The target is Ependymin-like 1 from Percomorphaceae, possibly a single domain of it: MRLLAVLTCLLACCLAQKPKPCGEYLQRQEGCSQSLLYAHNEKVWTYGKYVYDALGKRMRLFELGIYENKTFNYDAILLYREGVMYEIHDHDKTCEKKPLKADFFVLGVPKNSSFVGQAVVGTSSAPGAGLLVNTWTGEMPELGGERKYMTTVTEYGCIPVNYLFHTADYGWMVINYFDNVVGITDPGVFIPPDFCKAAMMKPQSQPVDIFNHAMENKKTL

The starting design is a 65-residue minibinder: MRLSKFLGVSFDIEDDSISAEPVLRVGDGINYLRSIIKDDSAYSIIRDKDGNEILSARLSADDSQ

Predicted structure:
Amino acid sequence: MRLLAVLTCLLACCLAQKPKPCGEYLQRQEGCSQSLLYAHNEKVWTYGKYVYDALGKRMRLFELGIYENKTFNYDAILLYREGVMYEIHDHDKTCEKKPLKADFFVLGVPKNSSFVGQAVVGTSSAPGAGLLVNTWTGEMPELGGERKYMTTVTEYGCIPVNYLFHTADYGWMVINYFDNVVGITDPGVFIPPDFCKAAMMKPQSQPVDIFNHAMENKKTL
Amino acid sequence: MRLSKFLGVSFDIEDDSISAEPVLRVGDGINYLRSIIKDDSAYSIIRDKDGNEILSARLSADDSQ
Repeated sequence: MRLLAVLTCLLACCLAQKPKPCGEYLQRQEGCSQSLLYAHNEKVWTYGKYVYDALGKRMRLFELGIYENKTFNYDAILLYREGVMYEIHDHDKTCEKKPLKADFFVLGVPKNSSFVGQAVVGTSSAPGAGLLVNTWTGEMPELGGERKYMTTVTEYGCIPVNYLFHTADYGWMVINYFDNVVGITDPGVFIPPDFCKAAMMKPQSQPVDIFNHAMENKKTL
Repeated sequence: MRLSKFLGVSFDIEDDSISAEPVLRVGDGINYLRSIIKDDSAYSIIRDKDGNEILSARLSADDSQ
């Protein structure tokens, strides 16, 4: 009896050690990102800030892009419930309104992801000296074709660390996250400026999403 | 709640591949996460401060995961 109970307890502990996807807990956050888009031997670097609200299905992106030693800015409000996005040019007080038909991006770990492994970033030998992270892979449909992804998040808090994906249309994208904060400091960032009120919906042959805008923005350079 | 951590991130290009190594400040330790894109695959590699691989994961553009 005692030996069987101990074996049963040990088996339950081993089975319970596998982490679970945590995408549903990343409802609101903001932070910084650095990314590389690599497609057809072309490289676009971006640096910026994001604000993410999964409950409202909305995002704000403030990015600086670098392509072939030229820079571009990207300031956008993405309102998935309304199906629109605003590209903001604050220095000119102009605004472009575009259709937003892509699915809302899941910043955390999608529910159907496969667990790859767990690692400690830093050291586990002292309190507060290490960061326990989990790596997941999966596939999901999107407008540019099937996305194959790999994401690394913290065990506690599901804070994004790294997101890597491939699609046939966009090639490879690597995103590193840092300076993340759970919650949103100023939800007013989702309200388009007053000068966007006059913006007319632009006809688009293809919708713009949070990943393909870097390819579109390099075209204006 | 706030995760108050900032580290610089670098990207390196090696032999027709691209790598990224975030430098994370967690206590006094620094580990590397390198993303390497080569051919039709990408790799996520986490190493300790001595250079030993702790985790290596592969994502292929042509295969389902």

The site lies mostly on the target's strands. It offers aromatic side chains (Tyr38, Trp45, Trp172, Phe178), other nonpolar ones (Leu36, Val121, Met150, Leu164, Val174) and a loop around Asp179 and Asn180 whose backbone can form hydrogen bonds. Nothing here is measured in a lab: structures and outcomes alike are computed. Each variant makes substitutions in the binder, starting from the best design so far, and is compared with that design.

## Variant 1

Binder Leu24 grazes target Val121 and Val161, Ile37 rests on target Tyr38, Trp172 and Val174, and Leu59 on target Lys148, Tyr149, Met150 and Trp172. How does predicted affinity change with Leu24 to Met, Ile37 to Trp and Leu59 to Trp?

Prediction: It falls sharply, and no reliable complex emerges. Two large rings may crowd the area around target Trp172, though no substitution is tested alone.

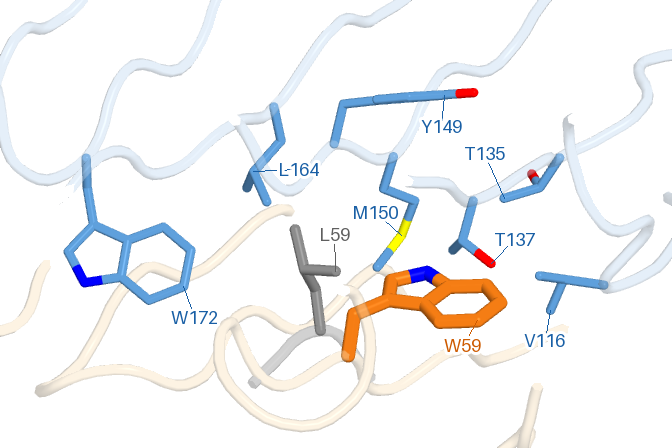
Leu59 to Trp, with the old side chain gray, the new one orange, and target residues including Tyr149, Met150 and Trp172 blue. The close-ups each come from a single predicted structure, whose polar contacts are dashed; the description keeps to bonds found in a majority of the models.

## Variant 2

Binder Gly29 lightly touches target Gly122, and Ser44, on the fourth strand, lies against target Met150. What is the verdict on Gly29 to Asp with Ser44 to Leu?

Prediction: Strongly detrimental. The binder cannot be placed with confidence. Both substitutions enlarge a small residue, so lack of room is a plausible cause.

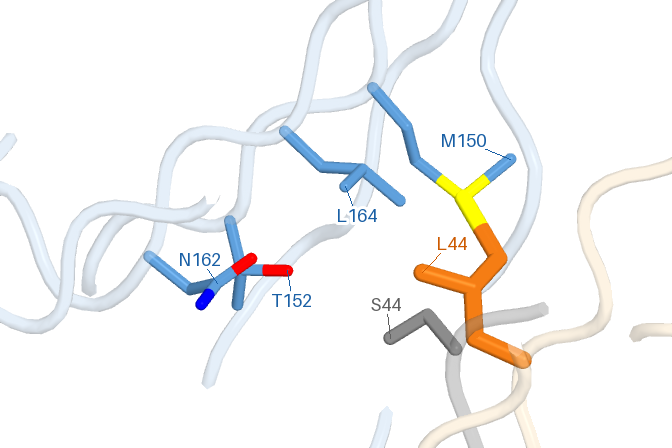
Ser44 to Leu, with target Met150, Thr152, Asn162 and Leu164.

## Variant 3

Binder Arg2 leans on target Val181, and Val9 on target Gln34, Asn176 and Phe178. True or false: Arg2 to Val with Val9 to His would outperform the best design so far?

Prediction: False, the two roughly tie, and the starting design stays. Val2 has no lasting contact, and His9 only brushes target Asp179, suggesting that the old contacts are dispensable.

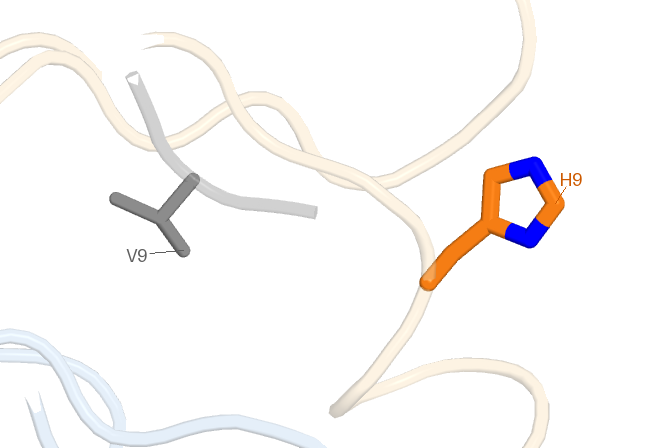
Val9 to His, with no target residue near enough to draw.

## Variant 4

On the binder's fifth strand, Ala57 meets target Val116 and Ser60 just reaches target Lys148. What happens to predicted affinity with Ala57 to Thr and Ser60 to Lys?

Prediction: It drops steeply, leaving no dependable structure. Branched threonine may not fit where alanine does, or the new lysine may repel target Lys148.

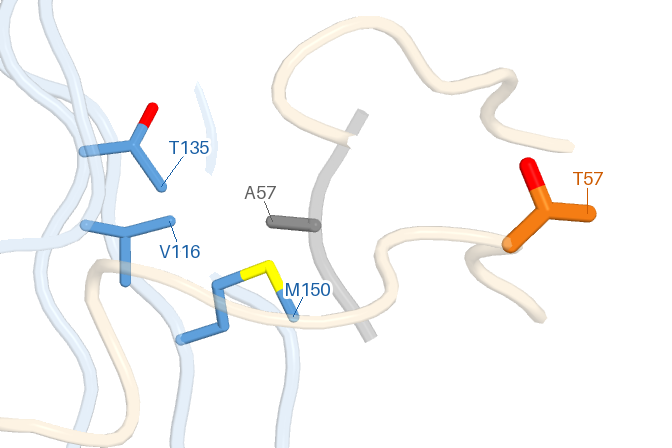
Ala57 to Thr, with target Val116, Thr135 and Met150.

## Variant 5

Binder Phe11 sits against target Gln34 and Trp45, while Leu55 covers target Gly117 and Ala119. What is the verdict on Phe11 to His with Leu55 to Pro?

Prediction: Strongly detrimental, with the binder's placement uncertain. Proline lacks a backbone NH and may disrupt the fifth strand, while histidine offers target Trp45 a more polar partner.

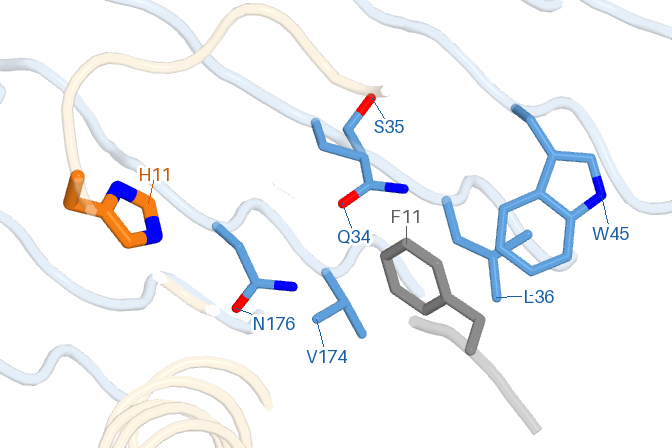
Phe11 to His, with target residues including Gln34, Leu36 and Trp45.

## Variant 6

Binder Phe6 contacts target Phe178, Ala42 nestles against target Leu164 and Trp172, and Arg58 skims target Met150. True or false: Phe6 to Asn, Ala42 to Trp and Arg58 to Trp would together beat the best design so far?

Prediction: False, the variant does far worse and gives no trustworthy complex. A rigid ring may be too bulky at position 42, or polar Asn6 may suit target Phe178 poorly.

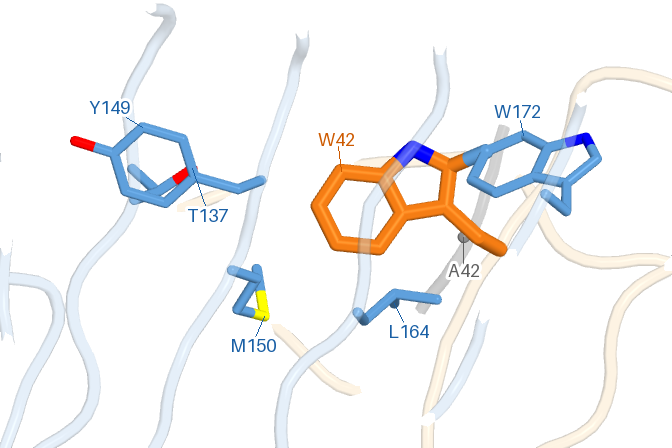
Ala42 to Trp, with target residues including Met150, Leu164 and Trp172.

## Variant 7

Binder Phe6 rests on target Phe178, and Val26 grazes target Val121, Ala129 and Leu131. How does predicted affinity respond to Phe6 to Ile with Val26 to Gln?

Prediction: It holds about steady, and neither substitution is kept. Ile6 touches target Leu131, Val161 and Phe178 and forms a backbone hydrogen bond with target Asp179, while Gln26 has no stable partner. Binder Lys5 gains hydrogen bonds to the target backbone, but Ser35 loses target Val174. Position 6 apparently needs no aromatic ring.

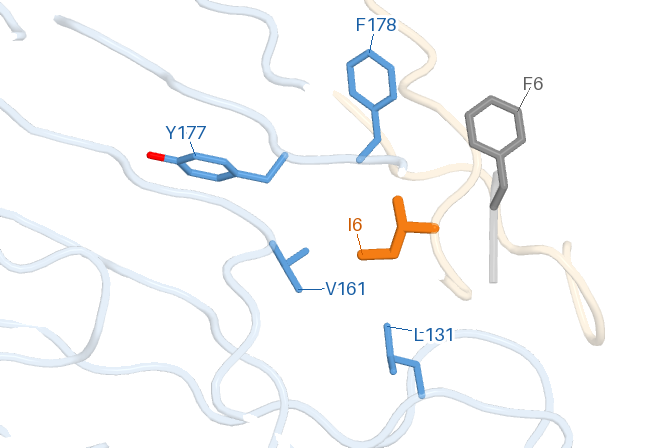
Phe6 to Ile, with target Leu131, Val161, Tyr177 and Phe178.

## Variant 8

Binder Ile18 meets target Leu36, Leu55 covers target Gly117 and Ala119, and Arg58 brushes target Met150. What is the verdict on Ile18 to Leu, Leu55 to Phe and Arg58 to Phe?

Prediction: Strongly detrimental, with no reliable arrangement of the chains. The small target residues opposite position 55 may allow a close approach that phenylalanine obstructs, although the other substitutions could contribute.

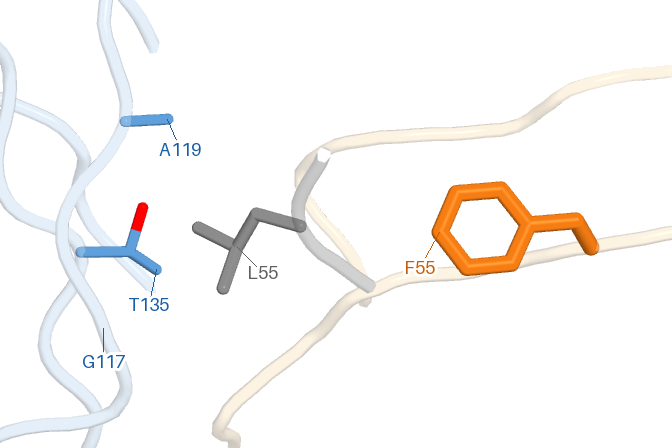
Leu55 to Phe, with target Gly117, Ala119 and Thr135.

## Variant 9

Binder Lys5 makes faint contact with target Leu131, Asp62 with target Lys148, and Asp63 with target Glu139 and Lys148. How does predicted affinity change with Lys5 to Ala, Asp62 to Glu and Asp63 to Glu?

Prediction: It falls, and the complex becomes uncertain. Such marginal contacts do not explain the loss.

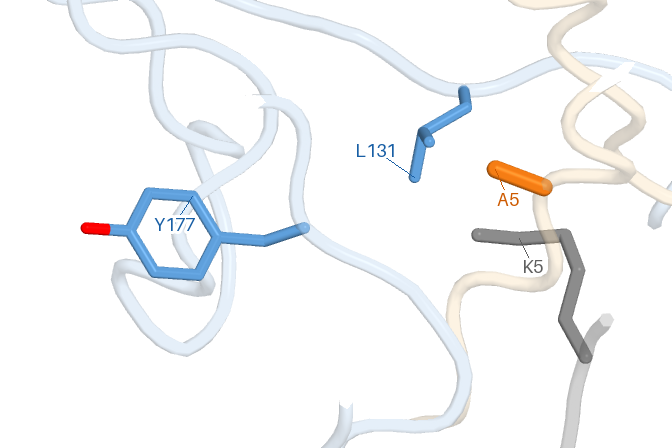
Lys5 to Ala, with target Leu131 and Tyr177.

## Variant 10

In the binder's loops, Gly27 has no regular target partner and Asp63 just reaches target Glu139 and Lys148. True or false: Gly27 to Met with Asp63 to Pro would outperform the best design so far?

Prediction: False, it falls far behind and cannot be confidently positioned. Removing glycine and adding proline both restrict the backbone, so altered loop shape may be responsible.

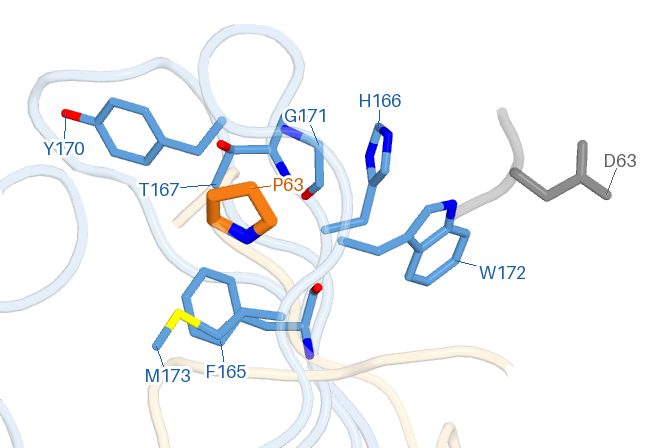
Asp63 to Pro, with target residues including His166, Tyr170 and Trp172.

## Variant 11

Binder Asp39 skims target Trp172 from a loop, and Leu59 fits against target Lys148, Tyr149, Met150 and Trp172. What is the verdict on Asp39 to Ile with Leu59 to Trp?

Prediction: Detrimental, with no dependable complex. Both variants carrying Trp59 lose ground, which suggests that it overfills the space leucine occupies, though each has other substitutions.

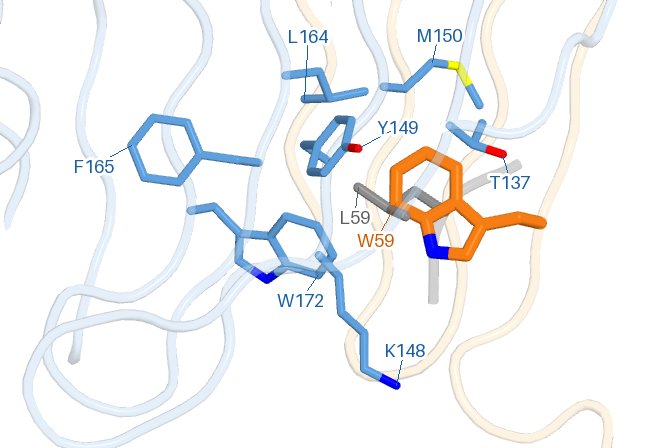
Leu59 to Trp, with target residues including Lys148, Met150 and Trp172.

## Variant 12

Binder Ile18 contacts target Leu36, Val26 grazes target Val121, Ala129 and Leu131, and Ala42 meets target Leu164 and Trp172. True or false: Ile18 to Trp, Val26 to Gln and Ala42 to Met would together beat the best design so far?

Prediction: False, they come out about level, so the starting design stays. Trp18 adds target Trp45 and Val174, Met42 adds target Lys148, Tyr149, Met150 and Phe165, and Gln26 makes no lasting contact. Binder Ser35, Ile37 and Ser44 lose target Val174, Tyr38 and Met150 respectively, so gains and losses may cancel.

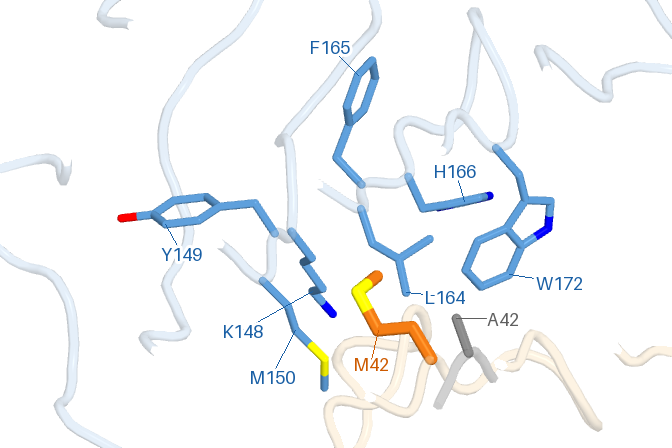
Ala42 to Met, with target residues including Met150, Leu164 and Trp172.

## Variant 13

Binder Phe6 rests on target Phe178, and Arg58 brushes target Met150. Ser35, on the binder's third strand, hydrogen-bonds to target Asn162 and touches target Val174. What happens to predicted affinity with Phe6 to Ala, Ser35 to Gln and Arg58 to Trp?

Prediction: It rises sharply, and all three substitutions are carried forward. Ala6 still meets target Phe178, and its backbone hydrogen-bonds to target Asp179. Gln35 keeps target Val174 but not serine's hydrogen bond, while Trp58 only skims target Met150. Binder Val26 settles onto target Gly122, as Asn31, Leu33 and Ile46 give up contacts. A smaller residue 6 may let the backbone approach, and glutamine reaches farther than serine, but no single substitution can be credited.

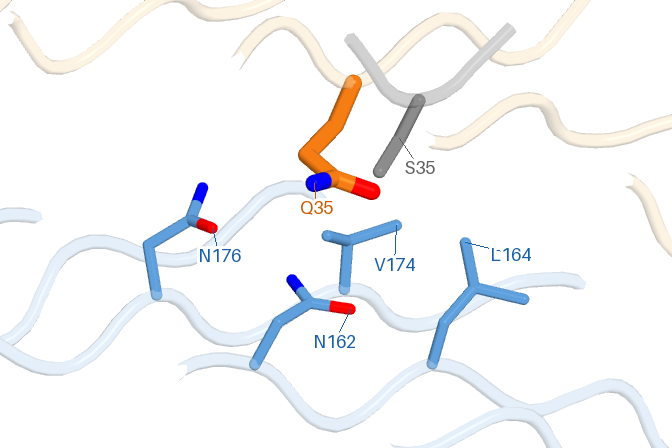
Ser35 to Gln, with target Asn162, Leu164, Val174 and Asn176.

## Variant 14

Binder Leu3 now lies against target Leu131 and Ile159 and shares a backbone hydrogen bond with target Asn180. Pro22, on the binder's second strand, touches target Asn176. What is the verdict on Leu3 to Ile with Pro22 to Val?

Prediction: Beneficial, and both are kept. Ile3 preserves leucine's contacts, while Val22 adds target Phe178. Binder Val9 gains target Tyr47, and Gln35 gains target Leu164. Valine suits a strand better than proline, a likely reason for the gain, though Ile3 may contribute.

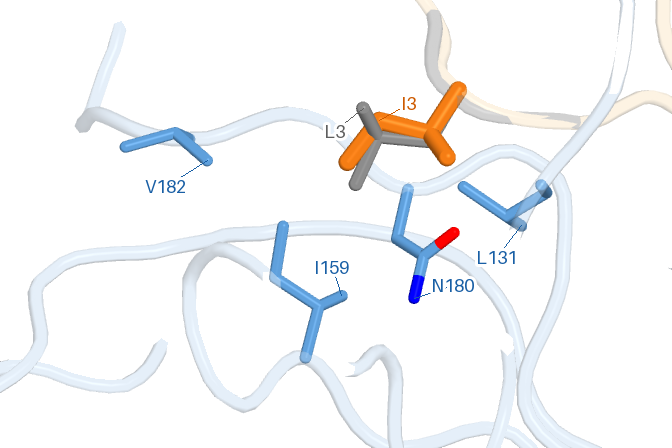
Leu3 to Ile, with target Leu131, Ile159, Asn180 and Val182.

## Variant 15

Binder Ser4 pairs with target Asp179, backbone to backbone, while Tyr32 has no consistent target contact. True or false: Ser4 to Thr with Tyr32 to Thr would outperform the best design so far?

Prediction: False, the two roughly tie, and neither substitution is kept. Thr4 retains the pairing and adds a side-chain hydrogen bond to the same target backbone, while Thr32 stays uninvolved. The added bond may merely replace one with water.

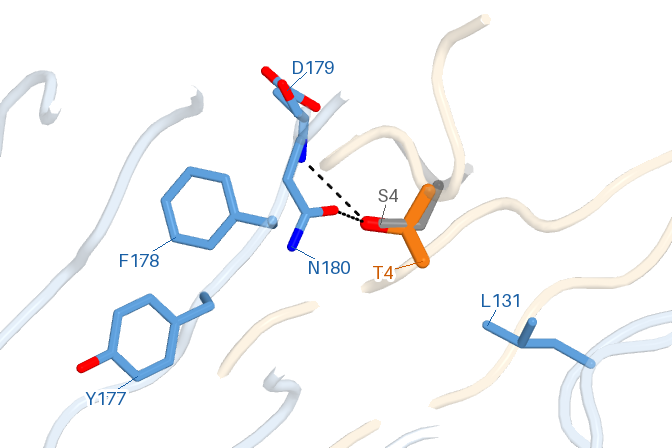
Ser4 to Thr, with target residues including Phe178, Asp179 and Asn180.

## Variant 16

Binder Ser4 shares a backbone hydrogen bond with target Asp179, and Glu21 grazes target Gln34. How does predicted affinity respond to Ser4 to Glu with Glu21 to Asp?

Prediction: It falls. Glu4 hardly reaches target Asp179, and Asp21 has no stable contact. Binder Arg2 also loses its hold on target Asp179, and Ile3 its bond to target Asn180. Repulsion between Glu4 and the target's aspartate may loosen this whole stretch.

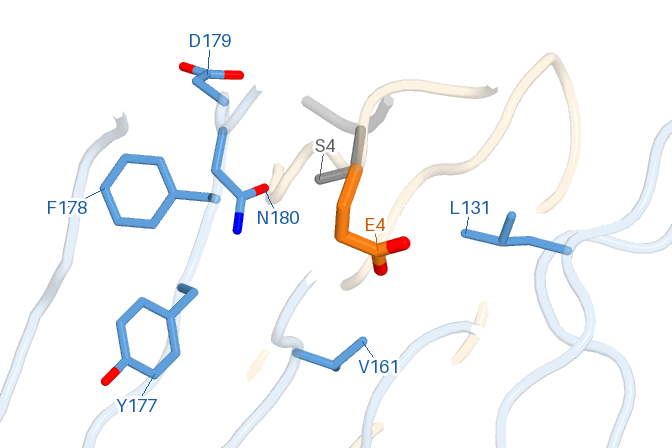
Ser4 to Glu, with target residues including Leu131, Asp179 and Asn180.

## Variant 17

Binder Val26 now sits against target Val121, Gly122, Gly130 and Leu131, and Ser41 brushes target Trp172. What is the verdict on Val26 to Tyr with Ser41 to Val?

Prediction: Neutral, so neither is kept. Tyr26 retains target Val121 and Leu131 but loses the glycines, and Val41 remains marginal. Binder Leu24 gains target Phe178 and Leu55 gains target Gln118, perhaps offsetting that loss.

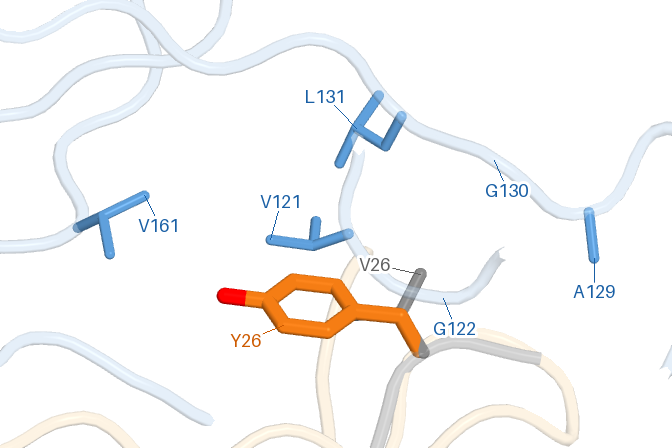
Val26 to Tyr, with target residues including Val121, Gly122 and Leu131.

## Which design comes out best?

Variant 14 does, with predicted binding far better than the starting design's. It carries Leu3 to Ile, Phe6 to Ala, Pro22 to Val, Ser35 to Gln and Arg58 to Trp, and its interface is modelled with confidence.

Its sequence is: MRISKALGVSFDIEDDSISAEVVLRVGDGINYLRQIIKDDSAYSIIRDKDGNEILSAWLSADDSQ

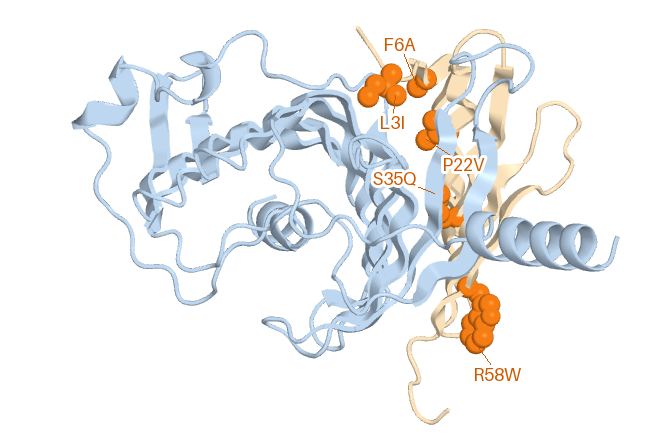
The final complex, with the target pale blue, the binder pale orange and the side chains that differ from the start as orange spheres.

## What does this target want from a binder?

The predictions favor an N-terminal stretch that hydrogen-bonds along target Asp179 and Asn180. That goes with an aliphatic binder residue at position 3, serine or threonine at 4, and a nonpolar residue at 6, where alanine is enough. Nearby, they favor strand-friendly Val22 against target Phe178, and Gln35, which in the final complex lies across target Asn162, Leu164 and Val174 and hydrogen-bonds to target Asn176.

Around target Met150 and Trp172, the favored design keeps aliphatic Ile37 and Leu59 and small Ala42, Ser44 and Ala57, with Leu55 covering target Gly117 and Ala119. Flexible methionine is tolerated at binder position 42, and position 26 accepts varied side chains.

The predictions disfavor variants with tryptophan at binder positions 37, 42 or 59, leucine at 44, threonine at 57, proline or phenylalanine at 55, or glutamate at 4. Because these substitutions all come with others, each warning is an inference. Together they point toward modest side chains that fit closely and leave the backbone hydrogen bonds intact.